Target, a RabJ-like protein from Giardia: MPPPPISNKPLVVRLKVTTAGMSQVGKSCLIKYYCEGRFVKKYLPTIGVDYGVRALDLEGCTVRINFFDLSGLDEYQDIRKEFYSDTQGLLLIFDMSNRDSFTALEKYYGEFIKSSTGAGAGAGSVSIYVIGTKADLPAAVSVDEATTYASRLKGVFFKVSSCTGDGVAPALNTIFKQLFSKAKA

Starting design, a 63-residue minibinder: MSEEDKLIEKQISELFKLVEEVLKNPSNKKDLYEIIVDKLSSKDYPDDIKFFIEFLKKVIKKL

The predicted pose of the binder on its target:
Amino acid sequence: MPPPPISNKPLVVRLKVTTAGMSQVGKSCLIKYYCEGRFVKKYLPTIGVDYGVRALDLEGCTVRINFFDLSGLDEYQDIRKEFYSDTQGLLLIFDMSNRDSFTALEKYYGEFIKSSTGAGAGAGSVSIYVIGTKADLPAAVSVDEATTYASRLKGVFFKVSSCTGDGVAPALNTIFKQLFSKAKA
Amino acid sequence: MSEEDKLIEKQISELFKLVEEVLKNPSNKKDLYEIIVDKLSSKDYPDDIKFFIEFLKKVIKKL
Repeated sequence: MPPPPISNKPLVVRLKVTTAGMSQVGKSCLIKYYCEGRFVKKYLPTIGVDYGVRALDLEGCTVRINFFDLSGLDEYQDIRKEFYSDTQGLLLIFDMSNRDSFTALEKYYGEFIKSSTGAGAGAGSVSIYVIGTKADLPAAVSVDEATTYASRLKGVFFKVSSCTGDGVAPALNTIFKQLFSKAKA
Repeated sequence: MSEEDKLIEKQISELFKLVEEVLKNPSNKKDLYEIIVDKLSSKDYPDDIKFFIEFLKKVIKKL
């Protein structure tokens, strides 16, 4: 009796993408614009997490992006710490028109690093992205500042318009292609 | 929207409704984790949702 055939299903690559940042910076709108028409993102308000899945076809593979969109409210700080592990891409999101949201990024980055270092996870394996939203509004944060901050984290800066969604798809597509390429290496 | 996408959406919605119901009425913190795990184990979720559930279990255990 011949052995059963080896599976010929396309390879599936699953990537965890975690978003963090101050409330009301357009975090949920950013993910909503990207996911619109493909997946429904669902929010679990008791623990302050928004979860969604988006599939992409990249280089003959199915890439499934698992979004973990974490509430920035202080009351969820201990809960956020439980969601940081196994993250391939960390999106630190701020509002270009709101300087406080930019300065707050260090708090969320610090939470992530403490949780990753404490677990012994490979912190060097995570890719960091700083995303400035509401780029259509008068800026309170310069592109140079944001780029410098992202570079200090060994990450990359993108700016997007949260109102129209302009730049969202190009930025996230670039991010996911980079994450996929790293996962293959 | 594909049939797979519709199924995943429905399963995420069902999961979140179940968790919200349990979390809204905690009777005993020692039992909360076991109640959630028991209810989740009776259902065959897709791998993406199973992945999320593992993080959810960690959070619920802390509560």

Binder helix 1 runs along the target from Phe39 to Thr46. Helix 3 covers the target's aromatic Tyr51, Phe68 and Phe83, pairing charges with target Arg14 and Arg64 at one end and Glu82 at the other. All structures and binding outcomes here are computed, with no measurement behind them.

Mutations are always in the binder. Each mutant is built from and compared with the incumbent, the best design so far.

## Mutant 1

Leu23→Ile with Leu63→Val is predicted to be strongly deleterious. In the incumbent, Leu23 rests on target Thr46 and the terminal Leu63 grazes target Ile47. The mutant cannot be placed reliably, so contacts do not explain why such conservative changes cost so much.

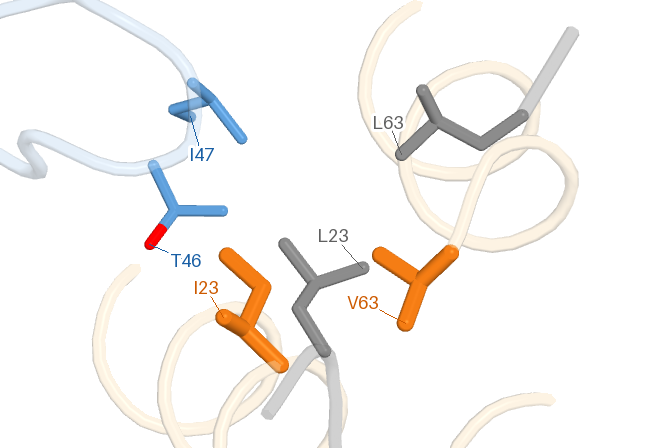
Leu23→Ile and Leu63→Val near target Thr46 and Ile47, with old side chains gray, new ones orange and target residues blue. Dashes in these pictures mark polar contacts in a single prediction; the text goes by what most predictions agree on, which may be fewer bonds.

## Mutant 2

Glu4→Asp with Glu9→Gln comes out far behind in the prediction. Originally, Glu4 brushes target Arg64 and Glu9 lies against target Val40. No dependable complex emerges; shortening one acid and neutralizing the other may weaken attraction to nearby basic target residues.

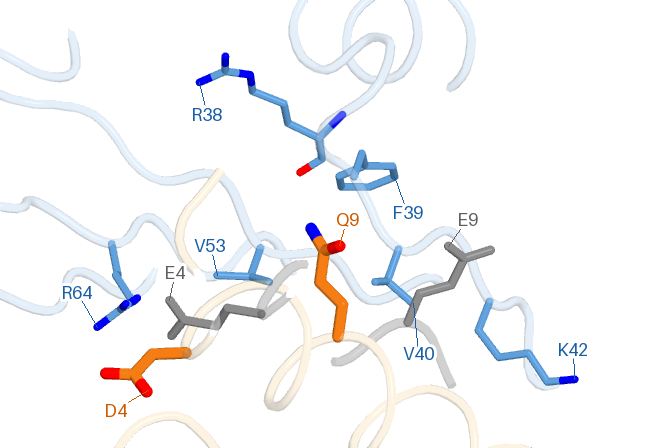
Glu4→Asp and Glu9→Gln with target Val40, Lys42 and Arg64.

## Mutant 3

Phe16→Tyr with Lys62→Ile is computed to be highly unfavorable. Phe16 normally covers target Lys42, Tyr43 and Leu44, while Lys62 forms a salt bridge with target Glu82. The new pose is uncertain, and either the added hydroxyl or the missing charge could be responsible.

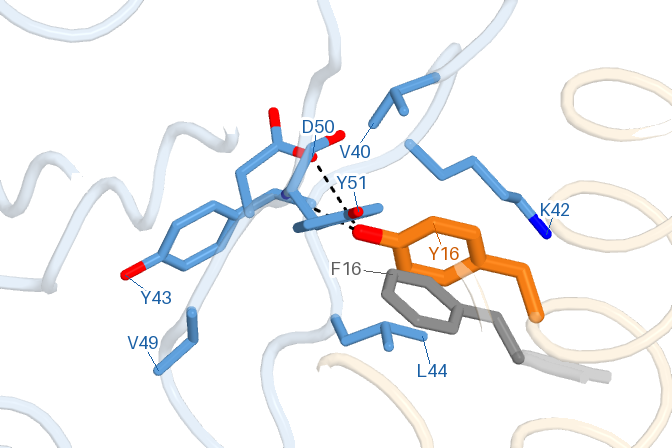
Phe16→Tyr beside target Lys42, Tyr43 and Leu44.

## Mutant 4

With Asp5→Met and Ile12→Tyr, the design is predicted to bind worse. Position 5 moves from target Phe39 to Val53, Ala55 and Arg64. Position 12 keeps target Tyr51 but trades Lys42 for Val40. Binder Glu20 also loses its packing against target Leu44 and Pro45, suggesting that the larger side chains shift helix 1.

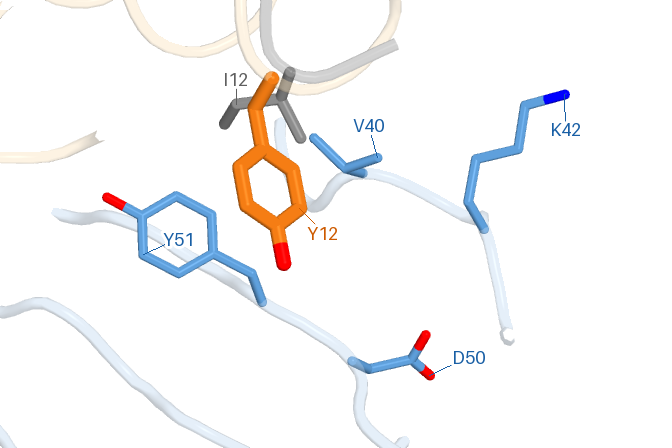
Ile12→Tyr among target Val40, Lys42 and Tyr51.

## Mutant 5

Asp48→Glu with Phe52→His is predicted to be severely damaging. Asp48 pairs with target Arg14 and Arg64 and hydrogen-bonds to Asn66; binder Phe52 sits against target Tyr51 and Phe68. The mutant has no trustworthy placement. A longer acid may misfit that polar network, and histidine offers less hydrophobic surface.

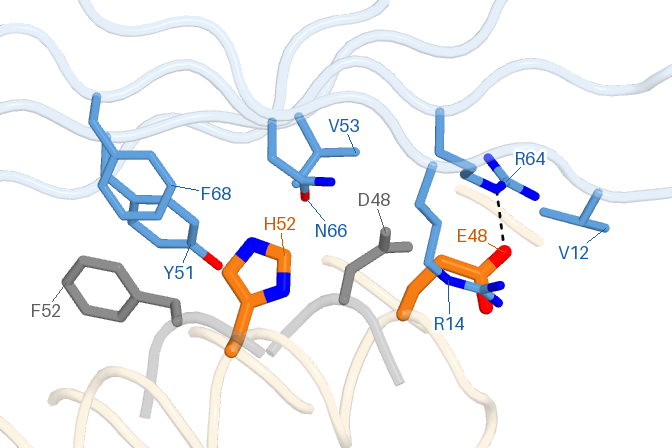
Asp48→Glu and Phe52→His with target Arg14, Tyr51, Arg64 and Phe68.

## Mutant 6

Leu23→Tyr with Phe51→Gln is computed to be unfavorable. Tyr23 retains the contact with target Thr46. Gln51, however, gives up the ring's packing against target Lys16, Asn66 and Phe68 and only skims Asp86. That loss plausibly outweighs gains elsewhere, such as binder Phe52 reaching target Phe83.

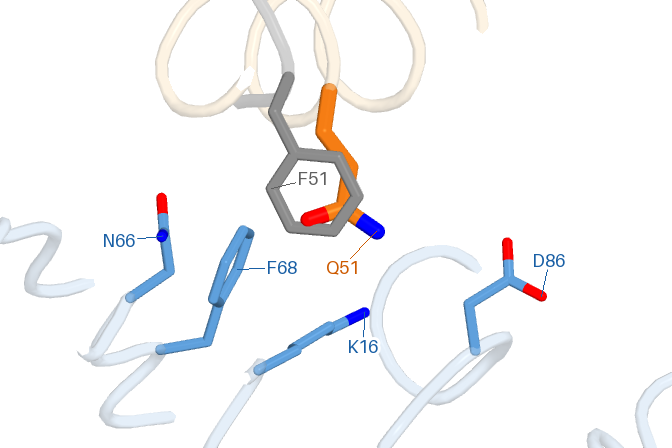
Phe51→Gln near target Lys16, Asn66, Phe68 and Asp86.

## Mutant 7

Glu9→Met with Glu20→Asp comes out behind in the prediction. In the incumbent, Glu9 meets target Val40, and Glu20 hydrogen-bonds to the backbone and side chain of target Thr46. Aspartate may be too short for those bonds, though the new geometry is too uncertain to tell.

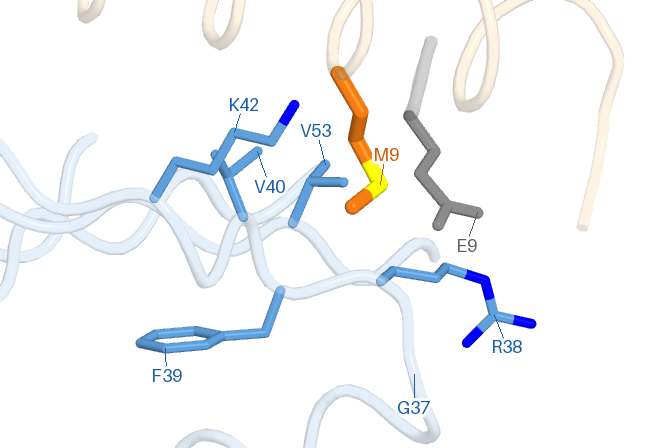
Glu9→Met beside target Phe39, Val40 and Lys42.

## Mutant 8

The mutant carrying Leu23→Ile and Phe51→Trp is predicted to bind much worse. Its position on the target is unresolved. Tryptophan may crowd the space Phe51 fills by target Lys16, Asn66 and Phe68, but Leu23→Ile, next to target Thr46, is shared with mutant 1 and is also suspect.

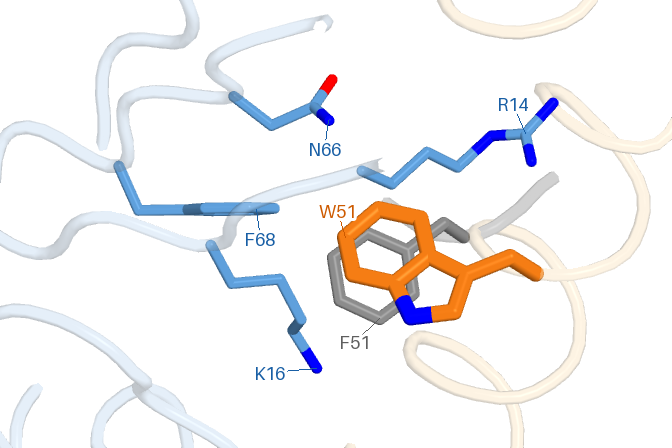
Phe51→Trp among target Arg14, Lys16, Asn66 and Phe68.

## Mutant 9

Glu20→Met with Leu23→Trp is predicted to be highly deleterious. Both original residues engage target Thr46, and no credible arrangement replaces theirs. Methionine cannot reproduce the glutamate's hydrogen bonds, and tryptophan may be too bulky beside this target loop.

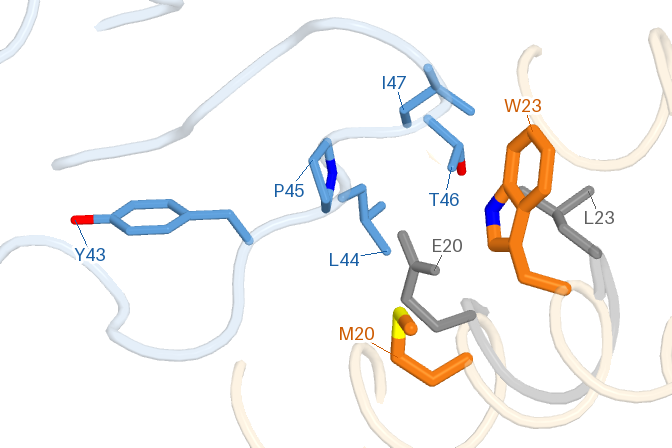
Glu20→Met and Leu23→Trp along target Leu44, Pro45 and Thr46.

## Mutant 10

Together, Glu9→Ile and Lys58→Gln are computed to be very unfavorable. Glu9 originally contacts target Val40, while Lys58 lightly touches target Glu82 and Ser85. The mutant's contacts are uncertain, but each mutation removes a charge that may complement the nearby target surface.

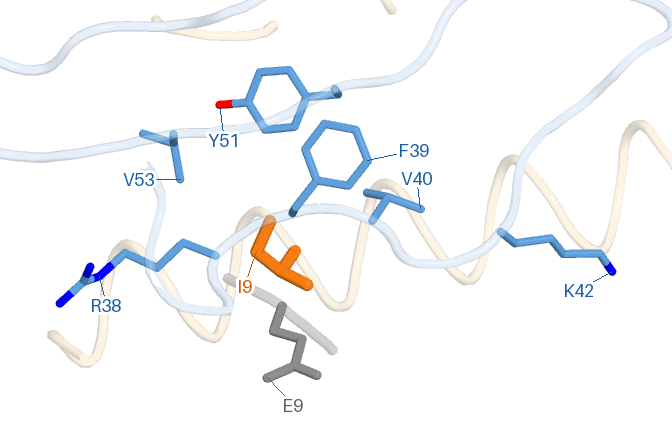
Glu9→Ile near target Val40, Lys42 and Tyr51.

## Mutant 11

Glu4→Leu with Leu56→Glu falls far behind in the prediction. Glu4 had slight contact with target Arg64, and Leu56 with target Leu44, Ile47 and Phe83. No reliable pose results. Placing a carboxylate in the hydrophobic surroundings of position 56 is probably costly, however little the leucine touches.

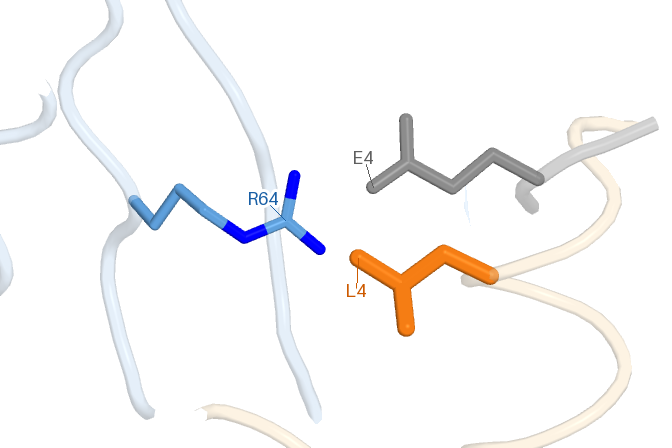
Glu4→Leu near target Arg64, with the mutant laid onto the incumbent's pose.

## Mutant 12

Phe16→Gln with Phe52→Glu is predicted to be very damaging. It removes one ring from target Lys42, Tyr43 and Leu44 and another from target Tyr51 and Phe68, leaving no convincing complex. Polar side chains presumably cannot replace that packing. The starting design remains the incumbent.

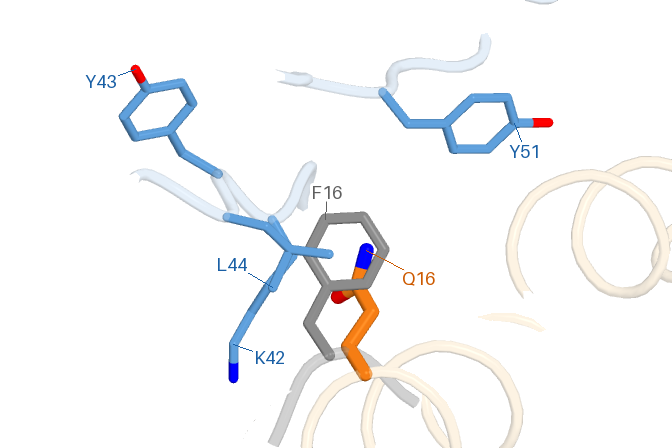
Phe16→Gln with target Lys42, Tyr43, Leu44 and Tyr51.

## Mutant 13

Ile12→Leu with Leu63→Met is predicted to be beneficial, and both are carried forward. Leu12 keeps the contacts with target Lys42 and Tyr51, while Met63 loses the faint touch on target Ile47.

Elsewhere, binder Ile8 gains target Val40, binder Phe52 gains target Phe83, and binder Phe51 replaces Asp48 in packing against target Arg14. Leucine suits a helix better than beta-branched isoleucine and may let the interface settle, though neither mutation is tested alone.

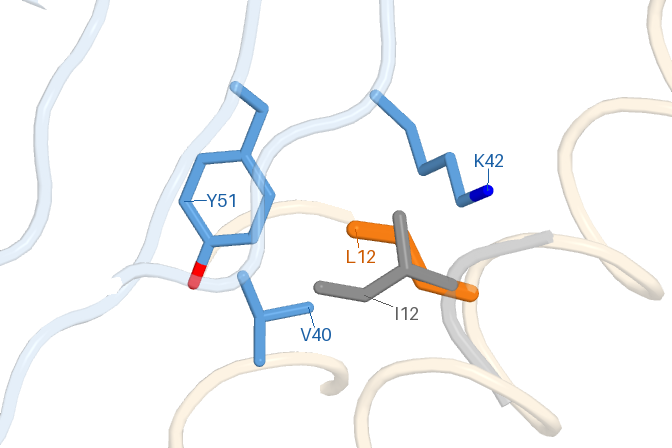
Ile12→Leu among target Val40, Lys42 and Tyr51.

## Mutant 14

Glu9→Asp with Val59→Tyr comes out ahead in the prediction and becomes the incumbent. Asp9 stays against target Val40 and adds a salt bridge to Lys42. Tyr59 keeps target Ile79 and Glu82 while exchanging Phe83 for Ile47.

The shorter acid may position its charge better, and the ring may better span the gap between the target's loop and helix. Either could offset the packing that binder Ile8 and Asp48 lose with target Val40 and Arg64, respectively.

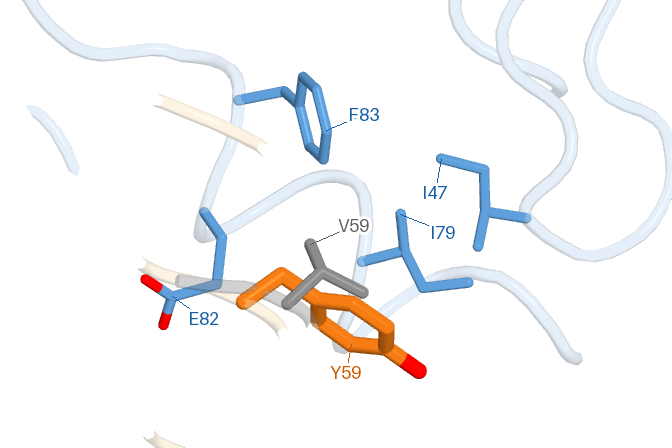
Val59→Tyr among target Ile47, Ile79, Glu82 and Phe83.

## Mutant 15

Glu4→Val with Lys58→Leu is computed to be strongly unfavorable. In the new incumbent, Glu4 forms a salt bridge with target Arg64, which Val4 hardly reaches. Leu58 loses the lysine's light contacts with target Glu82, Ser85 and Asp86. These peripheral positions seem better served by charges.

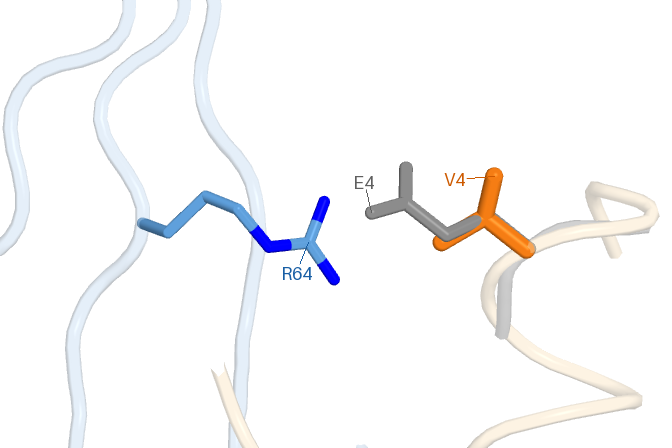
Glu4→Val beside target Arg64.

## Mutant 16

With Ile8→Trp and Leu23→Thr, the design is predicted to bind far worse. Ile8 only grazes the target, whereas Trp8 lies against target Val40, Tyr51 and Val53; binder Thr23 still meets target Thr46. But binder Glu4 loses its salt bridge, and Asp9 and Glu20 lose some packing, so the large ring may displace helix 1.

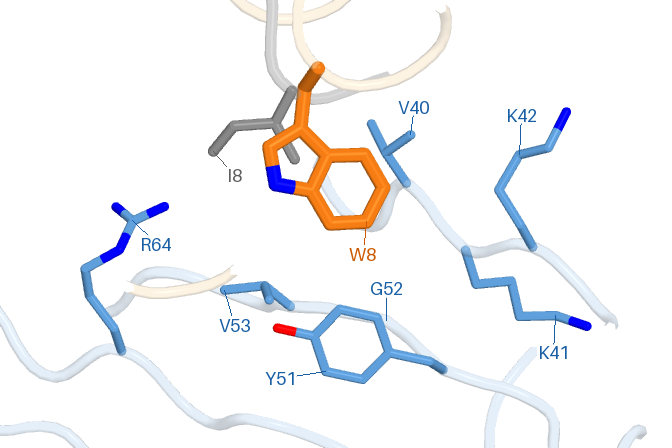
Ile8→Trp near target Val40, Tyr51, Val53 and Arg64.

## Mutant 17

Glu20→Asn with Glu54→Lys is predicted to be severely deleterious. Asn20 loses the hydrogen bonds to target Thr46 and merely brushes that stretch. Position 54, previously without steady contact, gains a salt bridge to target Asp86, which apparently cannot compensate.

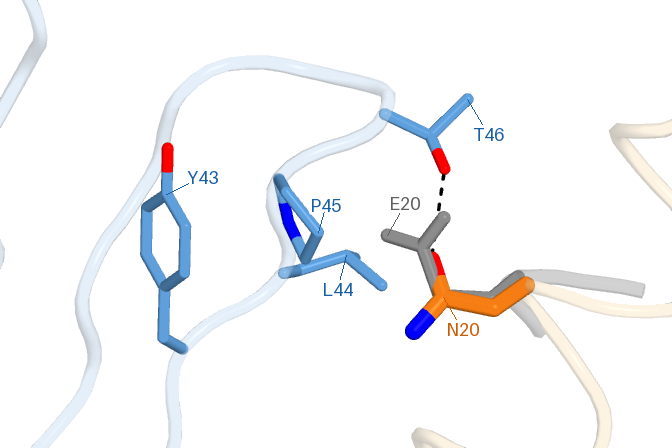
Glu20→Asn along target Tyr43, Leu44, Pro45 and Thr46.

## The design and its target

Mutant 14 is the best overall. It carries Glu9→Asp, Ile12→Leu, Val59→Tyr and Leu63→Met, and is predicted to bind far better than the starting design.

Final sequence: MSEEDKLIDKQLSELFKLVEEVLKNPSNKKDLYEIIVDKLSSKDYPDDIKFFIEFLKKYIKKM

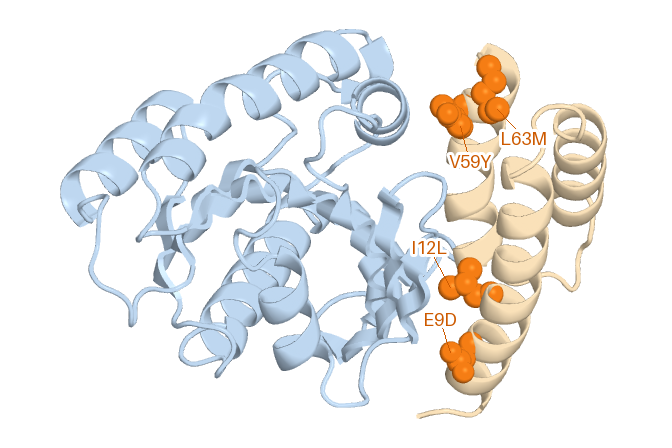
The final complex, with the target pale blue, the binder pale orange and side chains that differ from the start as orange spheres.

Because all mutations come in pairs, preferences at single positions are inferences. On helix 3, the predictions favor phenylalanines at 51, 52 and 55 around target Phe68, and tyrosine at 59 between target Ile47 and Ile79. Charges flank these rings: binder Asp48 faces target Arg14 and Arg64, and binder Lys62 faces target Glu82.

On helix 1, they favor Leu12 and Phe16 against target Lys42 and Tyr51, Glu4 and Asp9 paired with target Arg64 and Lys42, and Leu23 with a hydrogen-bonding Glu20 at target Thr46. They disfavor designs that make the central rings polar, remove peripheral charges, shorten or neutralize Glu20, put an acid at 56, or add tryptophan at 8, 23 or 51.